The target is a bacterial protein containing a DUF6855 domain. Its site is a mostly helical surface, bordered by strands and loops, that mixes aromatic, aliphatic and charged side chains.

Target sequence: MIQKLYTPSKRKTFHFGFSLDDEFITITTEKGYEHQYLKRALEDLYLWLWEEKQGGWVFLGSTGEENTPQPETVEAWARAKENPIGGFYGITAGRKGRFSSYIPSILEFQGFAEIENKSQNIRMRALSA

The starting design is an 83-residue minibinder with two helices: MNKKEKKKEKEKEEESNFEKNKEQVKMAIRILIRLLIKLLKAIKKVLSGKNSKKSKKKVIKRRKDFISHAQLLIKFLKKFLKQ

This is the structural model for those sequences.
């Protein structure tokens, strides 16, 4: 399956697809750059939003791998030693960051999360089924 | 005019919806499995007696986590059965 989505900011689009072995998410940006993330990030993020935030709002904090993300953001969690895999979900060399530019939109597309873009600081929450 | 194009568009939309639903079901199943594993681990700790030597605070937290995960599991099962 290949789908076109807007980033959480709605300023750019991207395509995503799942690998044949169902282990990876491949992101293709408008400029044609590829990012890969572990597919397990979808359920790991969902459960973290429930377990730590109990369905509450969490800021995204998207930034490149070279920058330190703001604490308590999705981006910070996605590369924290304390997350379920102990590090970056992004696996593309030089493009391991910006998790929260893509993965939240995919989770929302699947109906498991809601993104709010009413301010300069974008946030998400998990939806109960 | 455009009847063939509308029929093709409807068929493409139906295929896309099927693939989206398939991925949603797979996601829900993976979440259910993760919740079941967490519940089994909590039960294993109770049966092994490890909770008997933990502080009151840790025991209360483990019970709260167990209840929370069980409630989420029930919510997922109810939604899954509606599909």

All structures and outcomes here are computed by a model, and none has been tested experimentally. Edits always refer to binder residues, and each design is compared with the current lead, initially the starting design.

K4→F leaves predicted binding about the same. This position, early in the first helix, makes no steady target contact as either lysine or phenylalanine, so the edit is not kept.

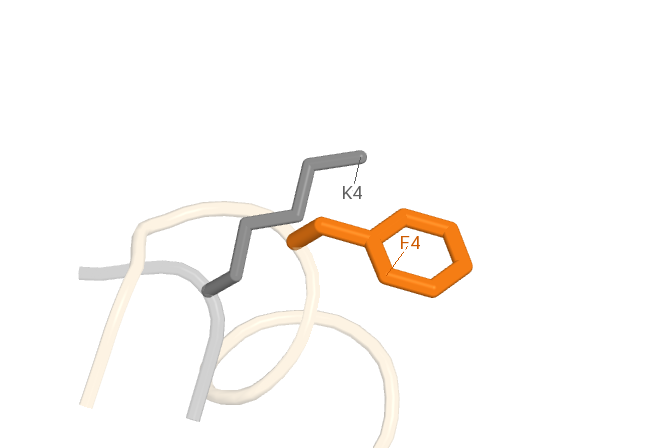
K4→F, with no target residue near enough to draw; close-ups show old side chains in gray, new ones in orange and target residues in blue. Dashes in these pictures mark polar contacts in a single prediction; only those that persist from model to model count as bonds in the text.

K4→F/M27→L/R34→K is predicted to bind better and becomes the current lead. In the first helix, L27 keeps methionine's packing on target L42, E43 and F112, trading L107 for Q110. K34 retains the salt bridge to target D44 and adds one to E43. Binder A28 also meets target F112, and binder S68 hydrogen-bonds to target Q54. Since K4→F did nothing alone, the other two edits are the likelier contributors, but their shares cannot be separated.

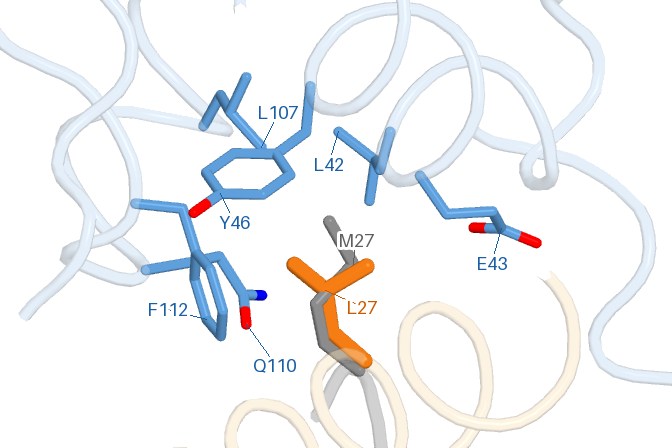
M27→L among target L42, E43, Y46, L107, Q110 and F112.

With K26→V/I31→W/L35→N, predicted binding is far weaker, and the model cannot place the binder reliably. In the current lead, K26 pairs with target D22, I31 rests against target E43, Y46 and F112, and L35 touches target L47. Crowding by the bulky tryptophan is plausible, though a salt bridge and a nonpolar side chain are removed too.

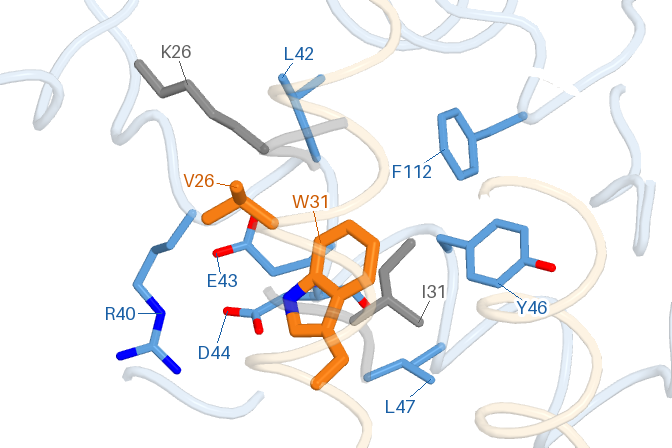
I31→W and K26→V overlaid on the earlier pose, near target E43, Y46, L47 and F112.

S16→L makes no real predicted difference. Serine has no stable contact, and leucine only grazes target I2 and Q3, probably burying too little surface to matter. The current lead stays.

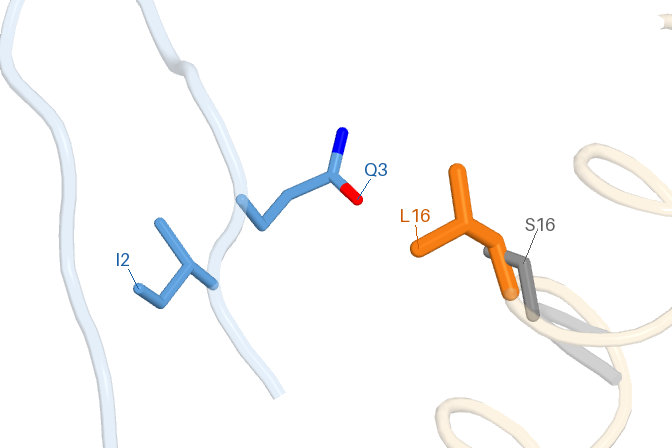
S16→L beside target I2 and Q3.

Q24→M is predicted to be harmless, with no gain to carry forward. Glutamine lies against target Q110 and hydrogen-bonds to its backbone, whereas methionine leans on target F112. Nonpolar packing may be compensating for the lost bond.

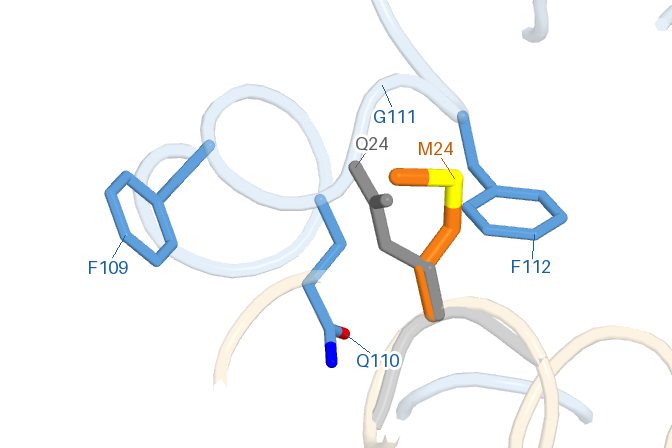
Q24→M near target F109, Q110, G111 and F112.

A28→I/I31→M/L72→W is computed to be very unfavorable, yielding no trustworthy bound arrangement. A28 and I31 both sit against target F112 in the current lead, while L72, in the second helix, contacts target Y46 and W50. Enlarging side chains on both helices may overfill the interface, but no single edit can be blamed.

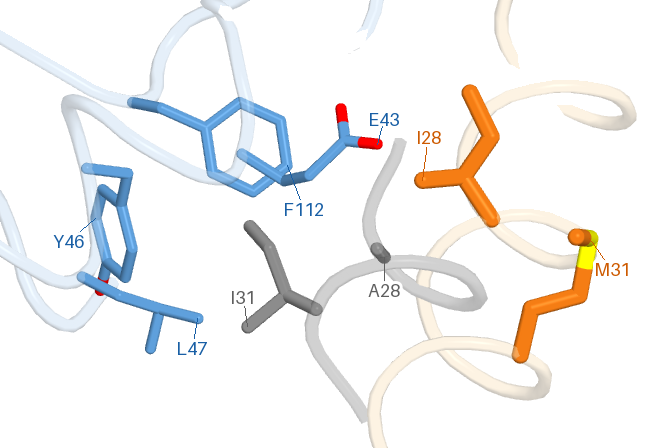
I31→M and A28→I superimposed on the earlier pose, with target E43, Y46, L47 and F112.

K26→T/K38→H/K79→L is predicted to bind worse. The lysines at 26 and 38 form salt bridges with target D22 and E51, and neither replacement holds a contact. Position 79 touches target A129 either way. The lost charge pairs are the natural suspects on this acidic surface.

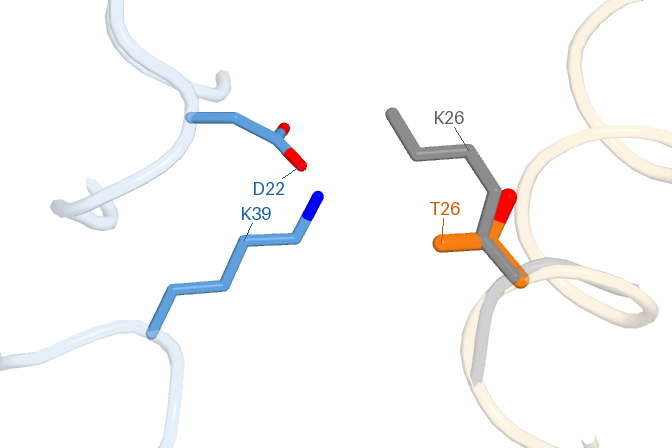
K26→T beside target D22 and K39.

L72→M is predicted to bind far better and becomes the current lead. The side chain moves from target Y46 and W50 to target F112 and A129, perhaps because an unbranched, flexible chain reaches where leucine cannot. Nearby, binder R62 gains a salt bridge to target E51 and binder D65 a hydrogen bond to target W50, while the S68 bond and the bridge from K34 to target E43 disappear. This suggests the second helix settles differently as a whole.

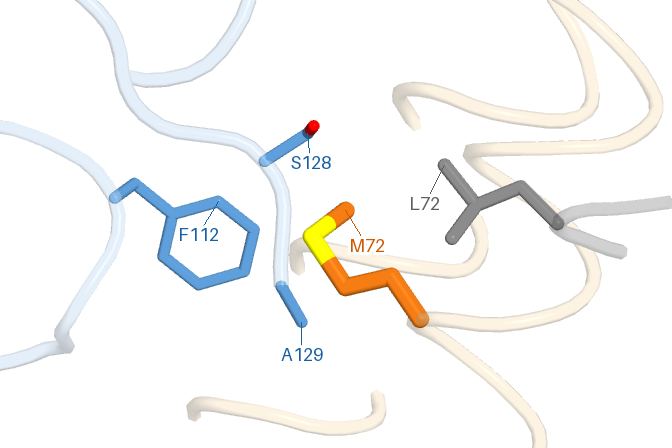
L72→M near target F112, S128 and A129, with the old binder laid onto the new pose.

Predicted binding is much weaker with S16→D/E19→F/Q24→E. D16 gains a hydrogen bond to target Q3, and F19 extends its packing from target M1 to Q3 and F18. However, E24 loses the bond to the target Q110 backbone, as expected when an amide donor becomes a carboxylate. Methionine also lacked that bond without penalty, so the added charge or the other edits may matter more. Binder A28, R62 and D65 lose contacts as well.

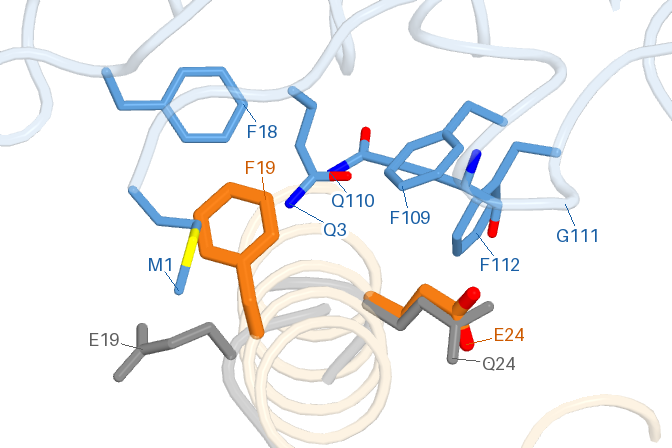
E19→F and Q24→E near target M1, Q3, F18, Q110 and F112.

E19→I/D65→N/K75→E is predicted to be very harmful. Position 19 still touches target M1, and position 75 is out of contact before and after. N65 drops aspartate's hydrogen bond to target W50, while binder H69 leaves target Y46 and R62 leaves target E51. A loosened second helix is one possible reading, although its cause is not isolated.

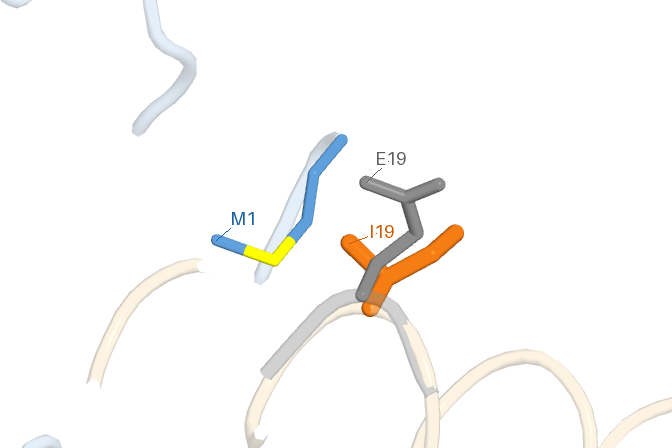
E19→I beside target M1.

For E19→D/L27→I/R62→E, predicted binding is essentially unchanged, so the current lead stands. D19 stays on target M1, and I27 keeps target L42 and F112 while exchanging E43 for Q110. E62 replaces a salt bridge with a like charge near target E51. Unless the other edits offset its loss, that bridge contributes little.

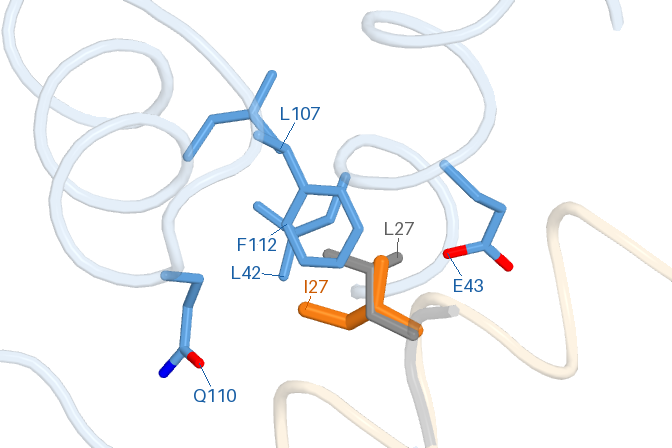
L27→I among target L42, E43, L107, Q110 and F112.

M1→L is computed to be neutral and is not retained. The binder's first residue lies in a loop and has no lasting target contact in either form.

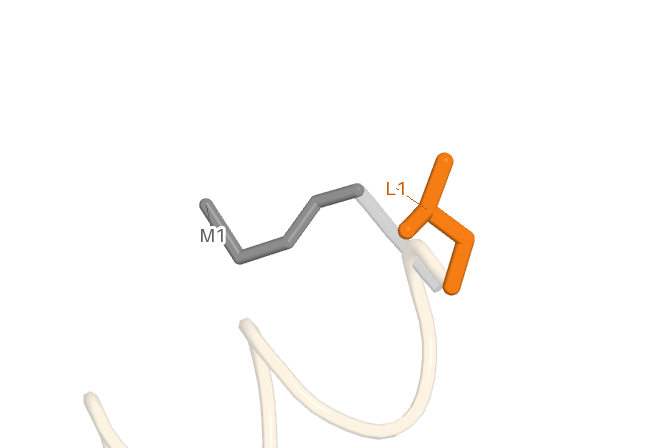
M1→L with the old binder laid onto the new pose, and no target residue close enough to show.

E5→A is also predicted to be harmless, without improving anything. Neither side chain engages the target from this end of the first helix.

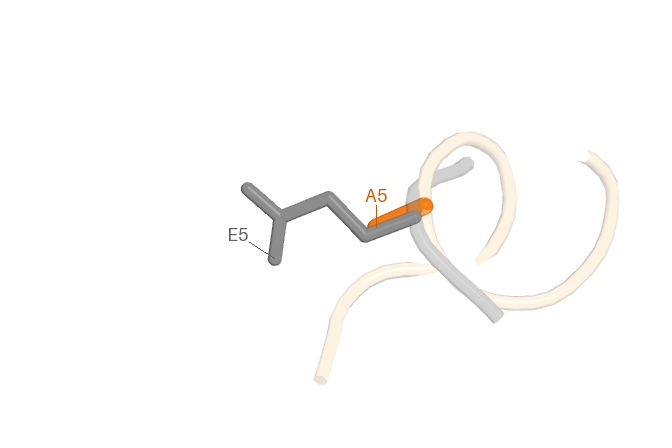
E5→A, with no target residue in drawing range.

Q24→R/L27→M/R30→V is predicted to bind much worse. R24 preserves the backbone bond to target Q110, and M27 touches the same residues as leucine. V30 still packs against target E43 but cannot form arginine's salt bridge to it. That loss is a reasonable suspect, though the other edits are confounded with it and binder R62 and D65 also lose their partners.

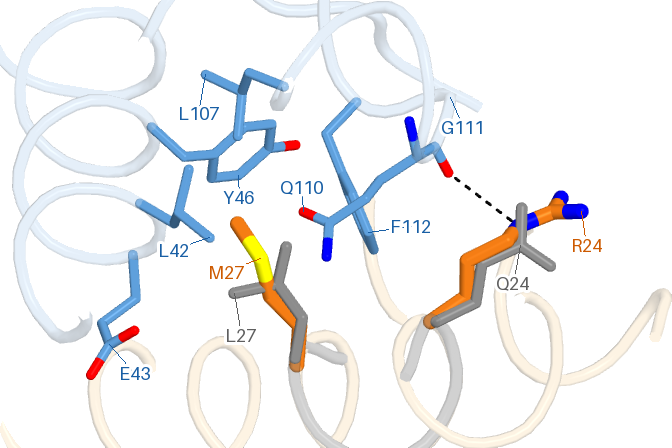
L27→M and Q24→R near target L42, E43, Y46, Q110 and F112.

L27→A is computed to be strongly unfavorable. Leucine spans target L42, E43 and F112, but alanine reaches only F112, which neighboring binder A28 no longer touches. This lone edit is good evidence that position 27 needs enough nonpolar bulk to fill its space.

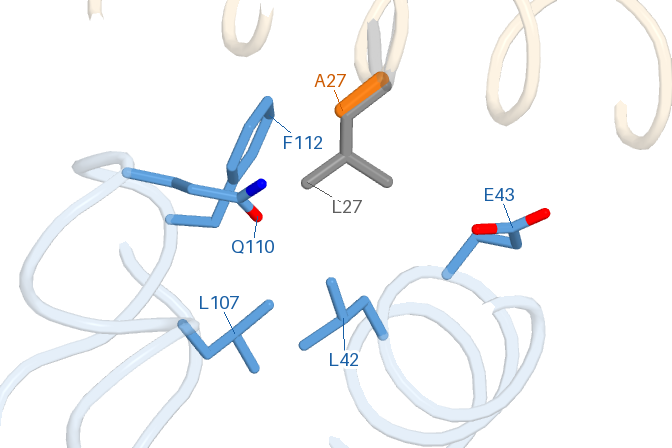
L27→A with target L42, E43, L107, Q110 and F112.

L35→E has little effect on predicted binding and is left behind. It gives up packing on target L47 and puts a negative charge near target E51. Meanwhile, binder K34 regains its bridge to target E43, and binder S68 and H69 contact target S128. These adjustments may compensate, and leucine appears dispensable here.

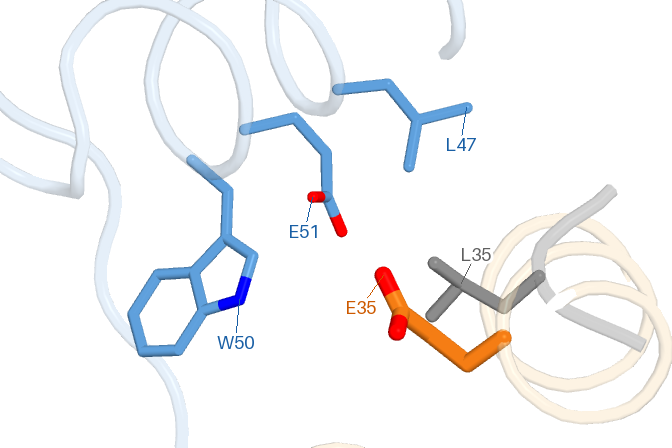
L35→E near target L47, W50 and E51.

E23→D makes predicted binding far weaker. Both side chains touch target F18, but only glutamate forms the salt bridge to target K39. Aspartate has the same charge and is one methylene shorter, so reach is the likely problem. Escaping the like charge of target D22 does not rescue it.

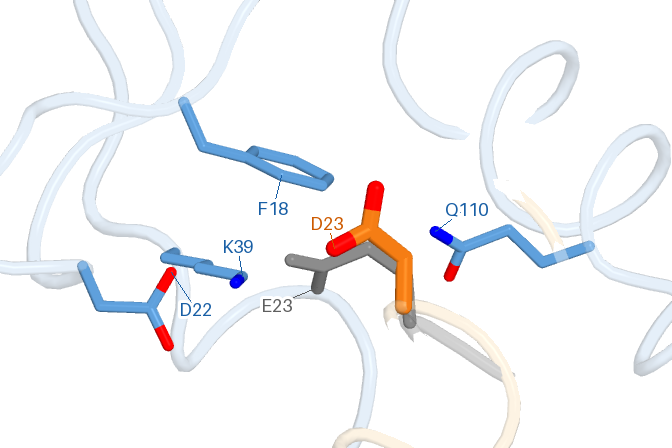
E23→D near target F18, D22, K39 and Q110.

I33→A/K34→R/M72→Q is predicted to bind about as well as the current lead, and does not replace it. Position 33 makes no steady contact either way, and R34 keeps the bridge to target D44 and the packing on target L47. Q72 touches target F112 and A129 just as methionine does, suggesting that length and flexibility count for more here than hydrophobicity.

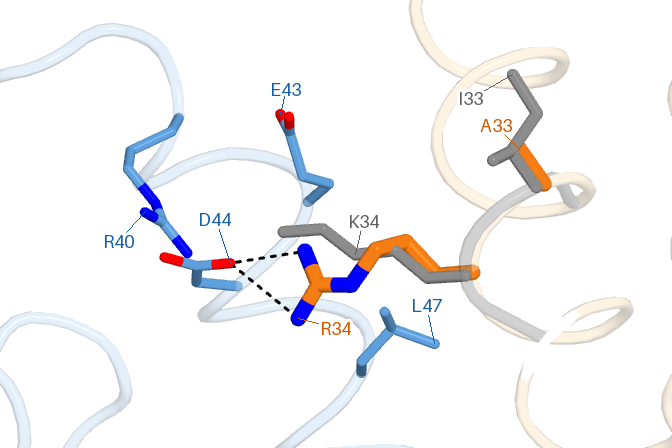
K34→R and I33→A near target R40, E43, D44 and L47.

The best design overall carries K4→F/M27→L/R34→K/L72→M. It is predicted to bind far better than the start, with a confidently modelled interface.

Final sequence: MNKFEKKKEKEKEEESNFEKNKEQVKLAIRILIKLLIKLLKAIKKVLSGKNSKKSKKKVIKRRKDFISHAQMLIKFLKKFLKQ

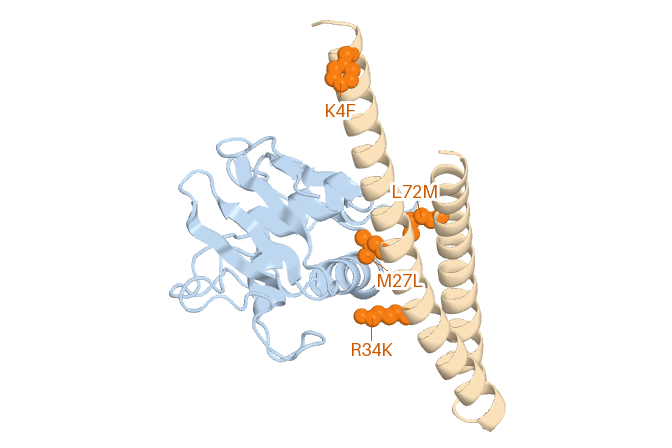
The final complex, with the target in pale blue, the binder in pale orange and side chains changed from the start as orange spheres.

The predictions favor a binder that packs around target F112 from both helices. Binder position 27 wants a substantial aliphatic side chain against target L42 and F112, with leucine preferred or isoleucine apparently tolerated. Position 72 does best with a long, unbranched side chain reaching target F112 and A129, such as methionine or possibly glutamine. A28 and I31 complete this patch, and the designs that changed them, always alongside other edits, fared very poorly.

Around that core, the clearest predicted need is glutamate at binder position 23, long enough to reach target K39. Evidence from combined edits also favors keeping K26, R30 and K38 opposite target D22, E43 and E51, and D65 by target W50. Either lysine or arginine at 34 can pair with target D44.

The predictions argue against shortening positions 23 or 27, adding several bulky residues to the core at once, or stripping the positive charges that face the target's acidic residues. Binder positions 35 and 62 appear forgiving, and the edits tried at 1, 4, 5 and 16 offer no predicted gain on their own.